Substitutions in a nanobody designed against a SpoVG family protein

The target is a SpoVG family protein from Eisenbacteria bacterium: MKITEIRMFLCDDTKLKATLSLTLEDQFVIKGIKVIEGRQGLFLAMPSRRKEDGTYEDICHPVNKETRDYFEQTVLEHYKERREGRGSGNRRPSEDDHSSPAPPA

The starting nanobody, numbered sequentially along its chain, is: QVQLVESGGGLVQPGGSLRLSCVDSRSDSDYLYENWYRQAPGKERELVAALYLEITTNYADSVKGRFTISRDNAKNTVYLQMRDLKPEDTAVYYCNLRPVDYRGPGPWGQGTQVTVSS

This is the structural model for those sequences.
Amino acid sequence: MKITEIRMFLCDDTKLKATLSLTLEDQFVIKGIKVIEGRQGLFLAMPSRRKEDGTYEDICHPVNKETRDYFEQTVLEHYKERREGRGSGNRRPSEDDHSSPAPPA
Amino acid sequence: QVQLVESGGGLVQPGGSLRLSCVDSRSDSDYLYENWYRQAPGKERELVAALYLEITTNYADSVKGRFTISRDNAKNTVYLQMRDLKPEDTAVYYCNLRPVDYRGPGPWGQGTQVTVSS
């Protein structure tokens, strides 16, 4: 399962660093993913809902370590690039460079 | 192995205060969900307070304005501060934590008894 697009919105909060969506296989989008500052560093939180009993649960999540690590590595690398490039905004790939496609996630 | 230990309960008069503590022996974990529940004799266990990502809180209607959930990351401890206690708050109180690594919640601890009576 391949990440084909990330749309990320940076946040100015000590815990919530970004919200984002992932497009998978150019076919399916997951919205409401968060980049969180934890004690052990940054991690991803999947979209969550409040249940009728007042607790919270993930709407969706990776079911194995390899997928979880792939999602985290891909998203957190993108987050770091966005933070380093903050202020330049989102840019489409240059039209003058046909051999430089967007890297896969 | 995951081991949750609740403490801080006791006997208190109506209107009194207690602060419950929940300690997880897995001191290096981050948590998605951190919850306090209670169970009175002959009743179902019910949610008292929920903390999501250390950001968002939710409380049972019966305790809103009187109870506060919080976390101390330096001590790896979750607290339930209870104020203006009432006889209907009498129960065994339990914490339950869901770590970020999706291992699922561990077993329930023994809980800590809170008794509110004159």
């Amino acid at each position: 399962m391949k990440i084909t697009e990330i749309r990320m919105f940076l946040c100015d909060d000590t815990k919530l660093k970004a919200t984002l969506s992932l497009t998978l296989e150019d076919q399916f989008v997951i919205k409401g993913i968060k980049v969180i500052e934890g004690r052990q560093g940054l991690f991803l939180a999947m979209p969550s809902r409040r249940k009728e009993d007042g607790t919270y649960e993930d709407i969706c999540h990776p079911v194995n370590k390899e997928t979880r690590d792939y999602f985290e590595q891909t998203v957190l690398e993108h987050y770091k690039e966005r933070r380093e490039g903050r202020g330049s905004g989102n840019r489409r790939p240059s039209e003058d460079d046909h051999s430089s496609p967007a890297p896969p996630a | 192995q995951v081991q949750l230990v609740e403490s801080g309960g006791g006997l208190v008069q109506p209107g009194g205060s207690l602060r419950l503590s929940c300690v997880d022996s897995r001191s290096d974990s981050d948590y998605l969900y951190e919850n306090w529940y209670r169970q009175a004799p002959g009743k179902e266990r019910e949610l008292v307070a929920a903390l999501y990502l250390e950001i968002t809180t939710n409380y049972a209607d019966s305790v809103k304005g009187r109870f506060t959930i919080s976390r101390d990351n330096a001590k790896n401890t979750v607290y339930l501060q209870m104020r203006d206690l009432k006889p209907e708050d009498t129960a065994v109180y339990y914490c339950n934590l869901r770590p970020v690594d999706y291992r699922g919640p561990g077993p329930w601890g023994q809980g800590t008894q809170v008794t509110v009576s004159s």

All structures and binding effects described here are computed, and experiments would be needed to confirm them.

Candidate 1. Leu32Tyr, in CDR1, is predicted to weaken binding relative to the parent, meaning the best design so far. Leu32 only grazes target Phe43, Ala45 and Asp58, and with tyrosine there is no reliable model of the complex. The ring may be too large for this spot.

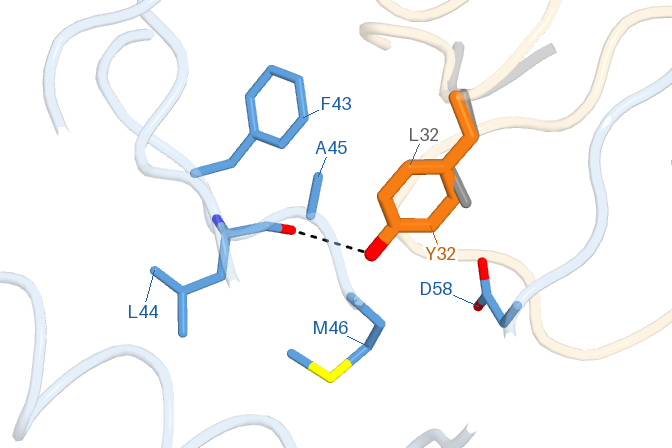
Leu32Tyr near target Phe43, Ala45 and Asp58, with the old side chain gray, the new one orange and target residues blue. The close-ups each come from a single predicted structure, whose polar contacts are dashed; the text counts only contacts that most of the models share.

Candidate 2. Together, Tyr52Lys and Asn58Lys in CDR2 are predicted to diminish binding sharply. In the parent, Tyr52 rests against target Ser48 and Tyr56, while Asn58 hydrogen-bonds to target Arg50 and the Gly54 backbone. The candidate finds no dependable placement. Losing the ring or bringing positive charge toward Arg50 could each be responsible.

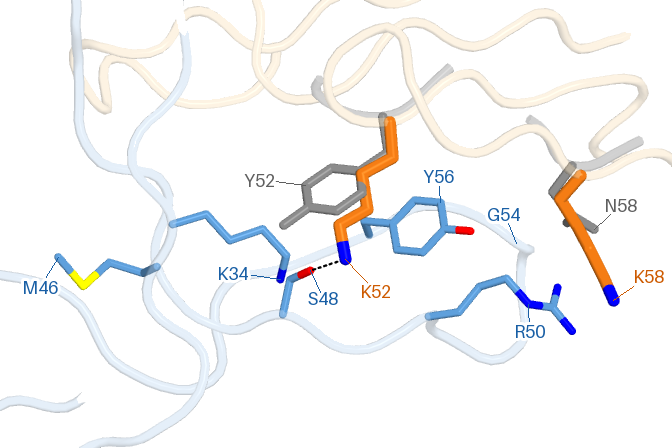
Tyr52Lys and Asn58Lys with target Ser48, Arg50, Gly54 and Tyr56.

Candidate 3. Tyr52Phe with Ile55Val, both in CDR2, is predicted to weaken binding greatly. The pair removes just a hydroxyl from the ring beside target Ser48 and Tyr56, and a methyl from the side chain against target Lys15 and Leu16. Even so, the binding geometry becomes uncertain, and neither substitution can be singled out.

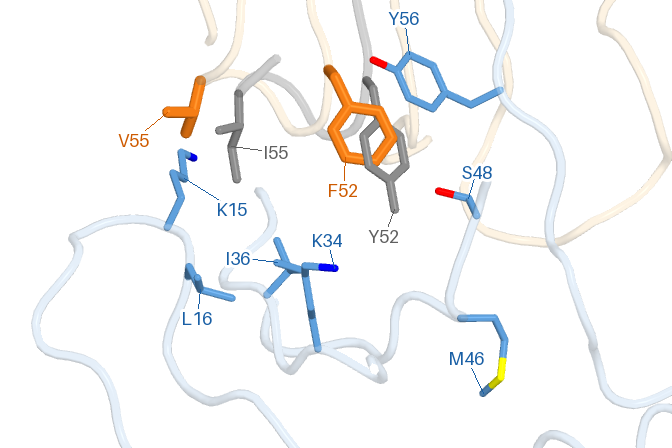
Tyr52Phe and Ile55Val with target Lys15, Leu16, Ser48 and Tyr56.

Candidate 4. The CDR2 substitution Thr57Ile is predicted to diminish binding severely. Thr57 only brushes target Tyr56, so its contacts do not explain why the isoleucine version cannot be placed reliably.

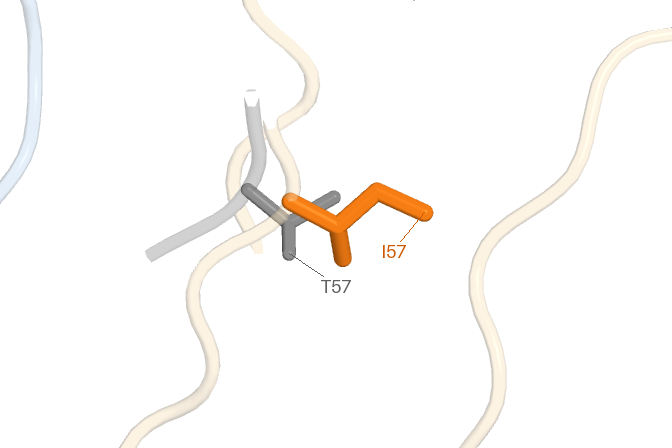
Thr57Ile, with no target residue near enough to be drawn.

Candidate 5. Leu53Ala, in CDR2, is predicted to strengthen binding. Leucine touches target Ile36, Phe43 and Ala45, whereas alanine reaches only Ile36. However, binder Tyr52 now meets Ala45 and hydrogen-bonds to the target's Met46 backbone, and binder Asp30 gains contact with target Gln40, although binder Ser29 loses its backbone hydrogen bond to target Arg39. A smaller side chain probably lets its neighbors settle closer. This candidate becomes the parent.

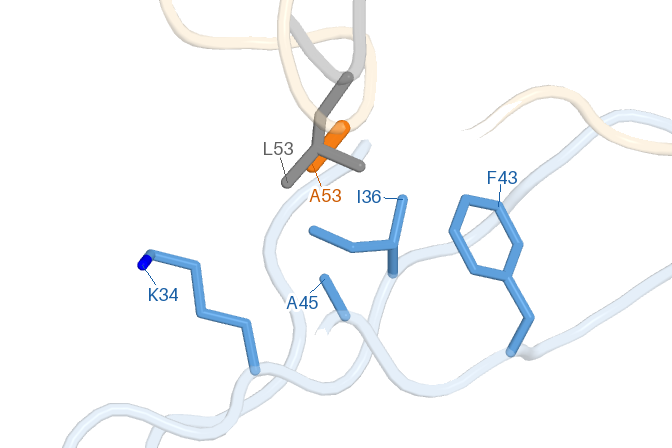
Leu53Ala with target Ile36, Phe43 and Ala45.

Candidate 6. Combining Tyr31Val in CDR1 with Asn58Thr in CDR2 is predicted to weaken binding greatly. No trustworthy complex emerges. Tyr31 has only a glancing contact with target Phe43, so disrupting Asn58's hydrogen bonds to target Arg50 and Gly54 is a plausible cause, though the pairing leaves this open.

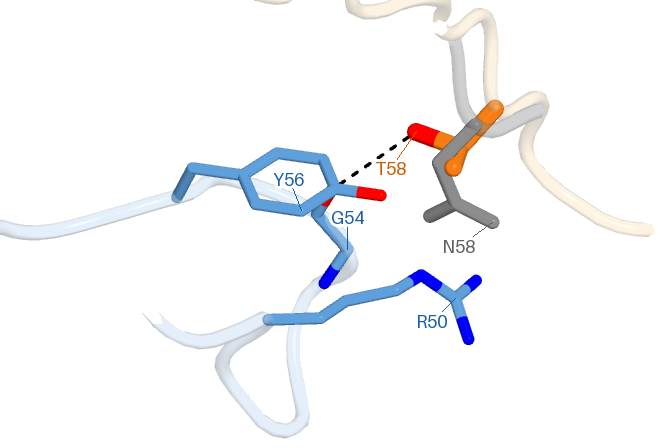
Asn58Thr with target Arg50, Gly54 and Tyr56.

Candidate 7. In CDR3, Asp101Asn is predicted to boost binding. Aspartate hardly reaches Arg68, on a target helix, whereas asparagine lies against it and forms a hydrogen bond; binder Tyr102 gives up its own contact there. Opposite charges might seem the better match, but the neutral amide may be easier to bury or better oriented. The substitution joins Leu53Ala in the parent.

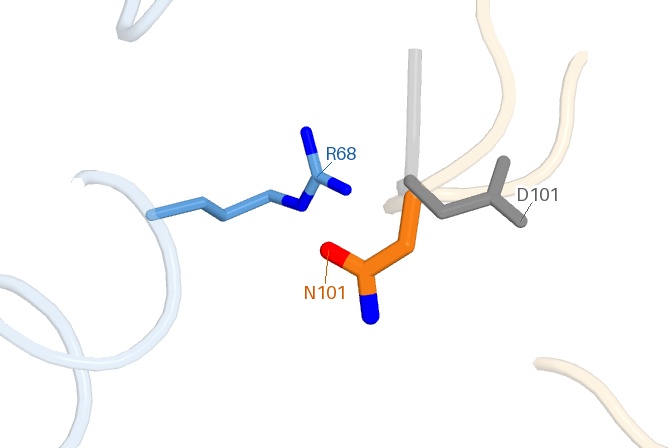
Asp101Asn with target Arg68.

Candidate 8. Glu54Leu, in CDR2, is predicted to diminish binding. Glutamate forms a salt bridge with target Lys15, while leucine lies against target Ile36 and Phe43 instead. Binder Tyr52 gains a hydrogen bond to target Asp58, but binder Tyr33 loses one to target Ser48, and binder Leu32 and Ala53 lose packing. The new hydrophobic contacts apparently cannot repay the lost charge pair and these disturbances.

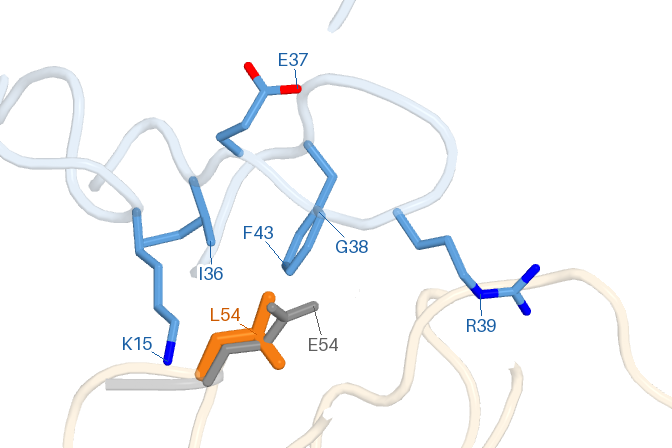
Glu54Leu with target Lys15, Ile36 and Phe43.

Candidate 9. Leu32Ser in CDR1 and Arg98His in CDR3 are jointly predicted to strengthen binding. In the parent, Leu32 touches target Ala45 and Arg98 skims target Asp58. Neither replacement makes a lasting target contact, but binder Tyr52 gains a hydrogen bond to target Lys34. The benefit may therefore be indirect, and it cannot be assigned to either substitution alone. Both enter the parent.

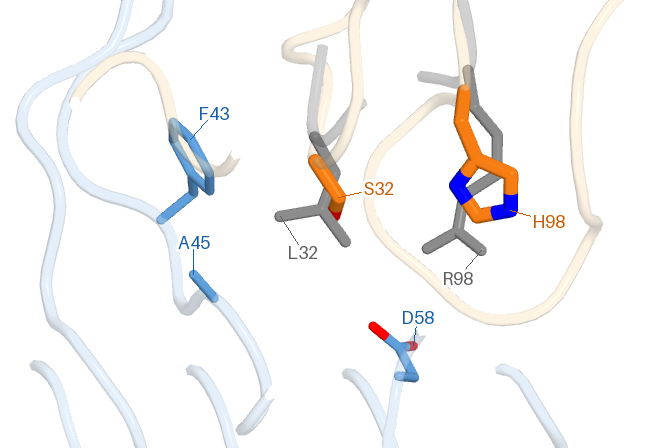
Leu32Ser and Arg98His with target Phe43, Ala45 and Asp58.

Candidate 10. Tyr33Asp, in CDR1, is predicted to weaken binding severely. Tyr33 spans target Ser48, Tyr56, Glu57 and Asp58, hydrogen-bonding to Ser48 and to both the side chain and backbone of Asp58. With aspartate, the nanobody has no well-defined position. It probably suffers both from losing the ring and from placing negative charge beside two acidic residues.

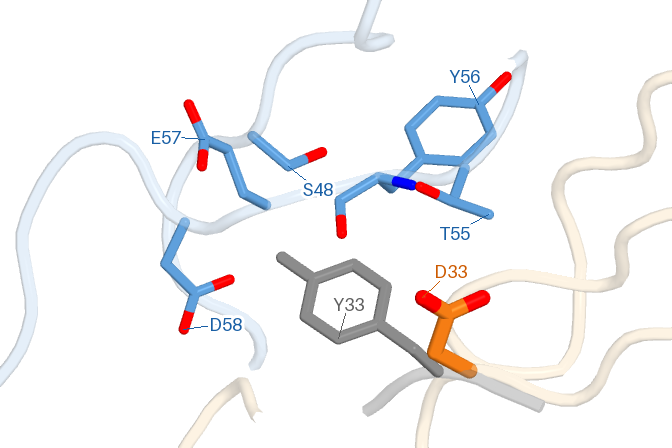
Tyr33Asp with target Ser48, Tyr56, Glu57 and Asp58.

Candidate 11. The CDR1 pair Ser27Tyr and Tyr31Trp is predicted to diminish binding greatly. Ser27 makes a backbone hydrogen bond to target Arg39, and Tyr31 sits at the edge of target Phe43. The arrangement of the new complex is unresolved, perhaps because one or both larger side chains distort the loop.

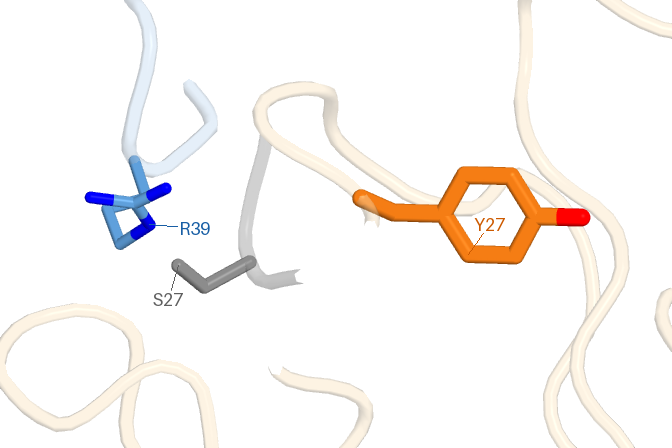
Ser27Tyr with target Arg39.

Candidate 12. Asp30Glu, in CDR1, is predicted to weaken binding sharply. Both residues hydrogen-bond to the backbone of target Arg39 and Gln40 and touch Gly38 and Phe43. Glutamate trades packing on Gln40 for Arg39, and binder Ile55 loses contact with target Lys15. These modest shifts do not fully explain so large an effect, though the extra methylene may strain the fit.

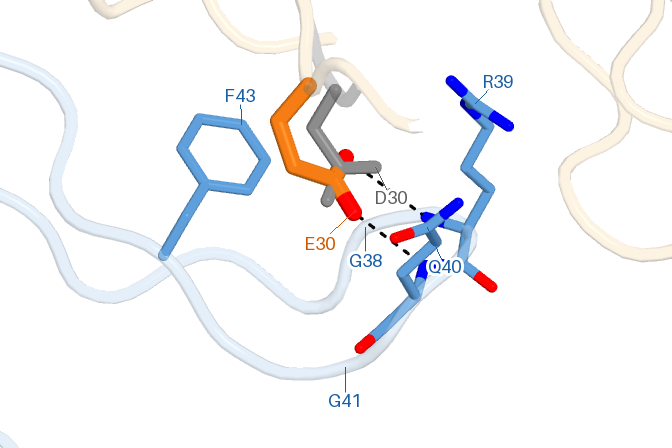
Asp30Glu with target Gly38, Arg39, Gln40 and Phe43.

Candidate 13. Thr56Ala, in CDR2, is predicted to diminish binding. Threonine leans on the target's Tyr56, which alanine scarcely reaches. Binder Ile55 also exchanges target Lys15 for Ile36, and binder Asn101 loses packing against target Arg68. A lone methyl seems too small to support the contact with tyrosine.

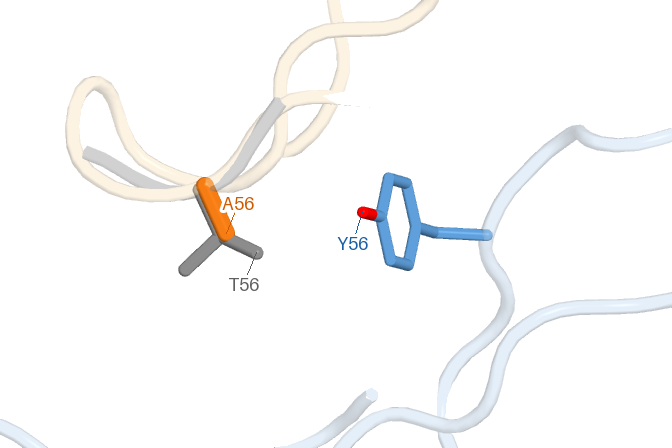
Thr56Ala with target Tyr56.

Candidate 14. Asn35Ser, in CDR1, is predicted to weaken binding greatly. Asn35 makes only marginal contact with target Thr55, yet serine leaves the complex poorly defined. The contacts offer no explanation, though a role within the nanobody's fold is possible.

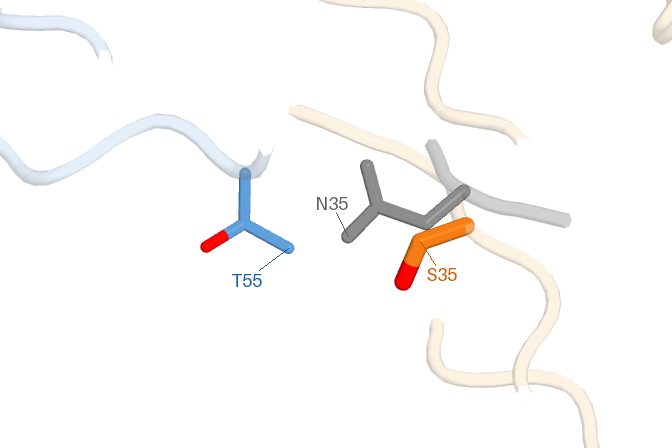
Asn35Ser with target Thr55.

Candidate 15. Made together, Asp30Tyr in CDR1 and Thr56Ser in CDR2 are predicted to diminish binding severely. No convincing bound arrangement results. Tyrosine replaces the small carboxylate that engages the backbone of target Arg39 and Gln40, and serine offers less surface to target Tyr56. Both positions have been sensitive on their own, so either could contribute.

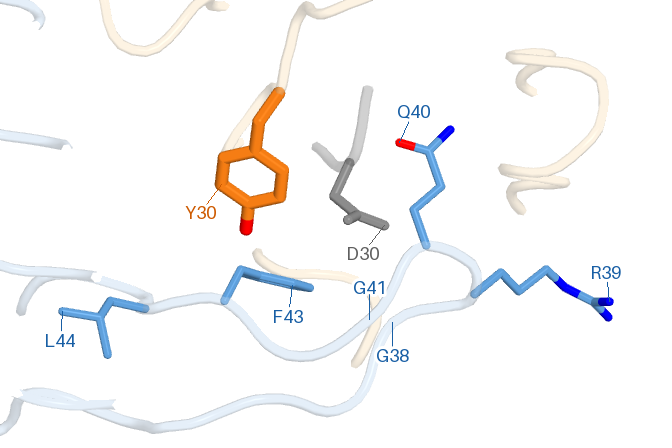
Asp30Tyr with target Gly38, Arg39, Gln40 and Phe43.

Candidate 16. Thr56Glu, in CDR2, is predicted to leave binding about the same. Glutamate keeps threonine's packing against target Tyr56 and adds a hydrogen bond to it, while binder Ile55 gains contact with target Ile36. The cost of stripping water from a charged group may cancel these gains. The parent keeps threonine.

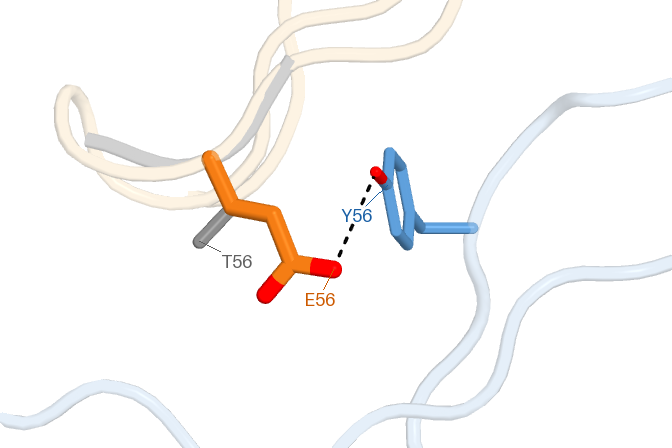
Thr56Glu with target Tyr56.

Candidate 17. Ala50Met in CDR2 with Asn101Tyr in CDR3 is predicted to weaken binding sharply. The parent's Ala50 fits against target Tyr56, and its Asn101 hydrogen-bonds to target Arg68. The candidate cannot be positioned with any certainty. Crowding at either site, or loss of that hydrogen bond, could be the cause.

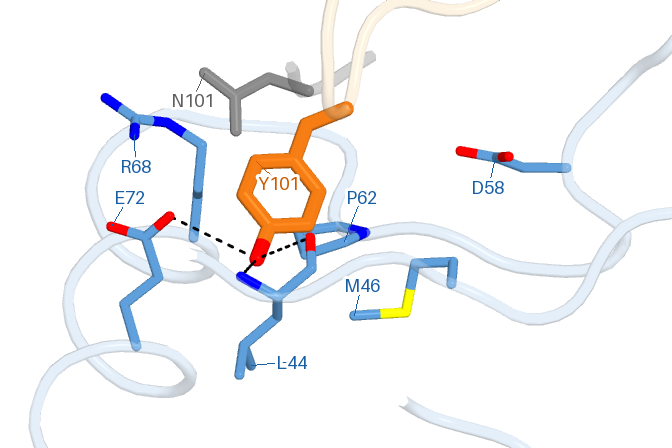
Asn101Tyr with target Met46, Asp58, Pro62 and Arg68.

Candidate 18. Tyr33Thr, in CDR1, is predicted to diminish binding greatly, and again no credible complex forms. Threonine keeps a hydroxyl but is probably too short to span target Ser48, Tyr56, Glu57 and Asp58. Since it is uncharged, repulsion is unlikely to be the whole story for Tyr33Asp: the ring and its reach appear to matter.

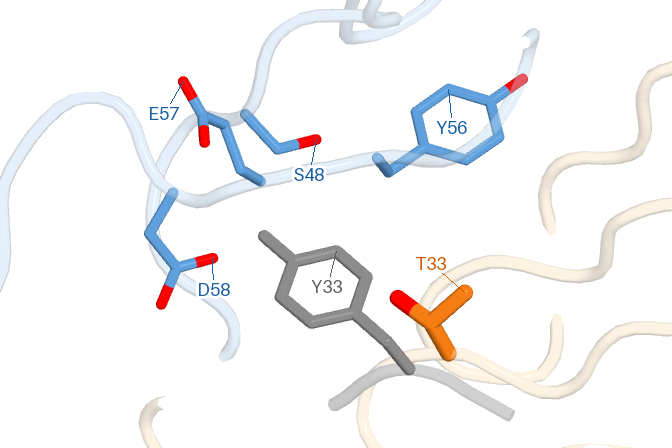
Tyr33Thr with target Ser48, Tyr56, Glu57 and Asp58.

The best design overall is candidate 9, which carries Leu32Ser, Leu53Ala, Arg98His and Asp101Asn. It has a confidently modelled interface and is predicted to bind far more strongly than the starting nanobody.

Its sequence is: QVQLVESGGGLVQPGGSLRLSCVDSRSDSDYSYENWYRQAPGKERELVAALYAEITTNYADSVKGRFTISRDNAKNTVYLQMRDLKPEDTAVYYCNLHPVNYRGPGPWGQGTQVTVSS

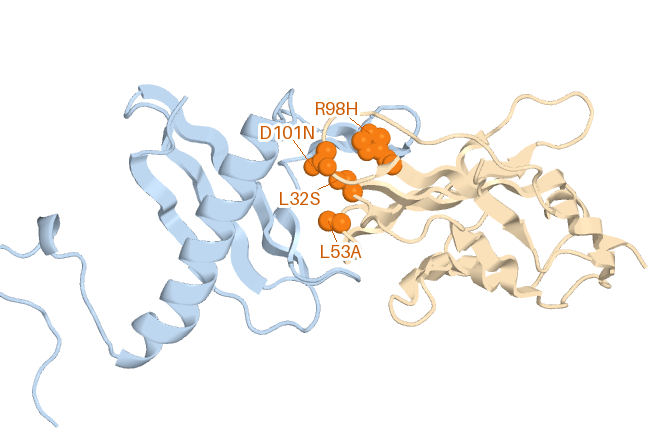
The final complex, with the target pale blue, the binder pale orange and the side chains that differ from the start as orange spheres.

Against this target, the predictions favor a tyrosine at binder position 33 to cover the target's Ser48 and Tyr56 to Asp58, and a short aspartate at 30 to engage the backbone of its Arg39 and Gln40. In CDR2, they favor a small alanine at 53 beside target Ile36, an acidic residue at 54 for target Lys15, and threonine or glutamate at 56 against target Tyr56. In CDR3, asparagine at 101 suits target Arg68. Binder Tyr52, Ile55 and Asn58 also carry much of the modelled interface, supplying a hydrogen-bonding ring, hydrophobic packing and an amide, although they were changed only in paired substitutions.

The predictions argue against enlarging binder positions 30 or 32, shortening 33, making 54 hydrophobic or trimming 56 to alanine. They also favor keeping binder Asn35 and Thr57, where little contact with the target does not mean freedom to change.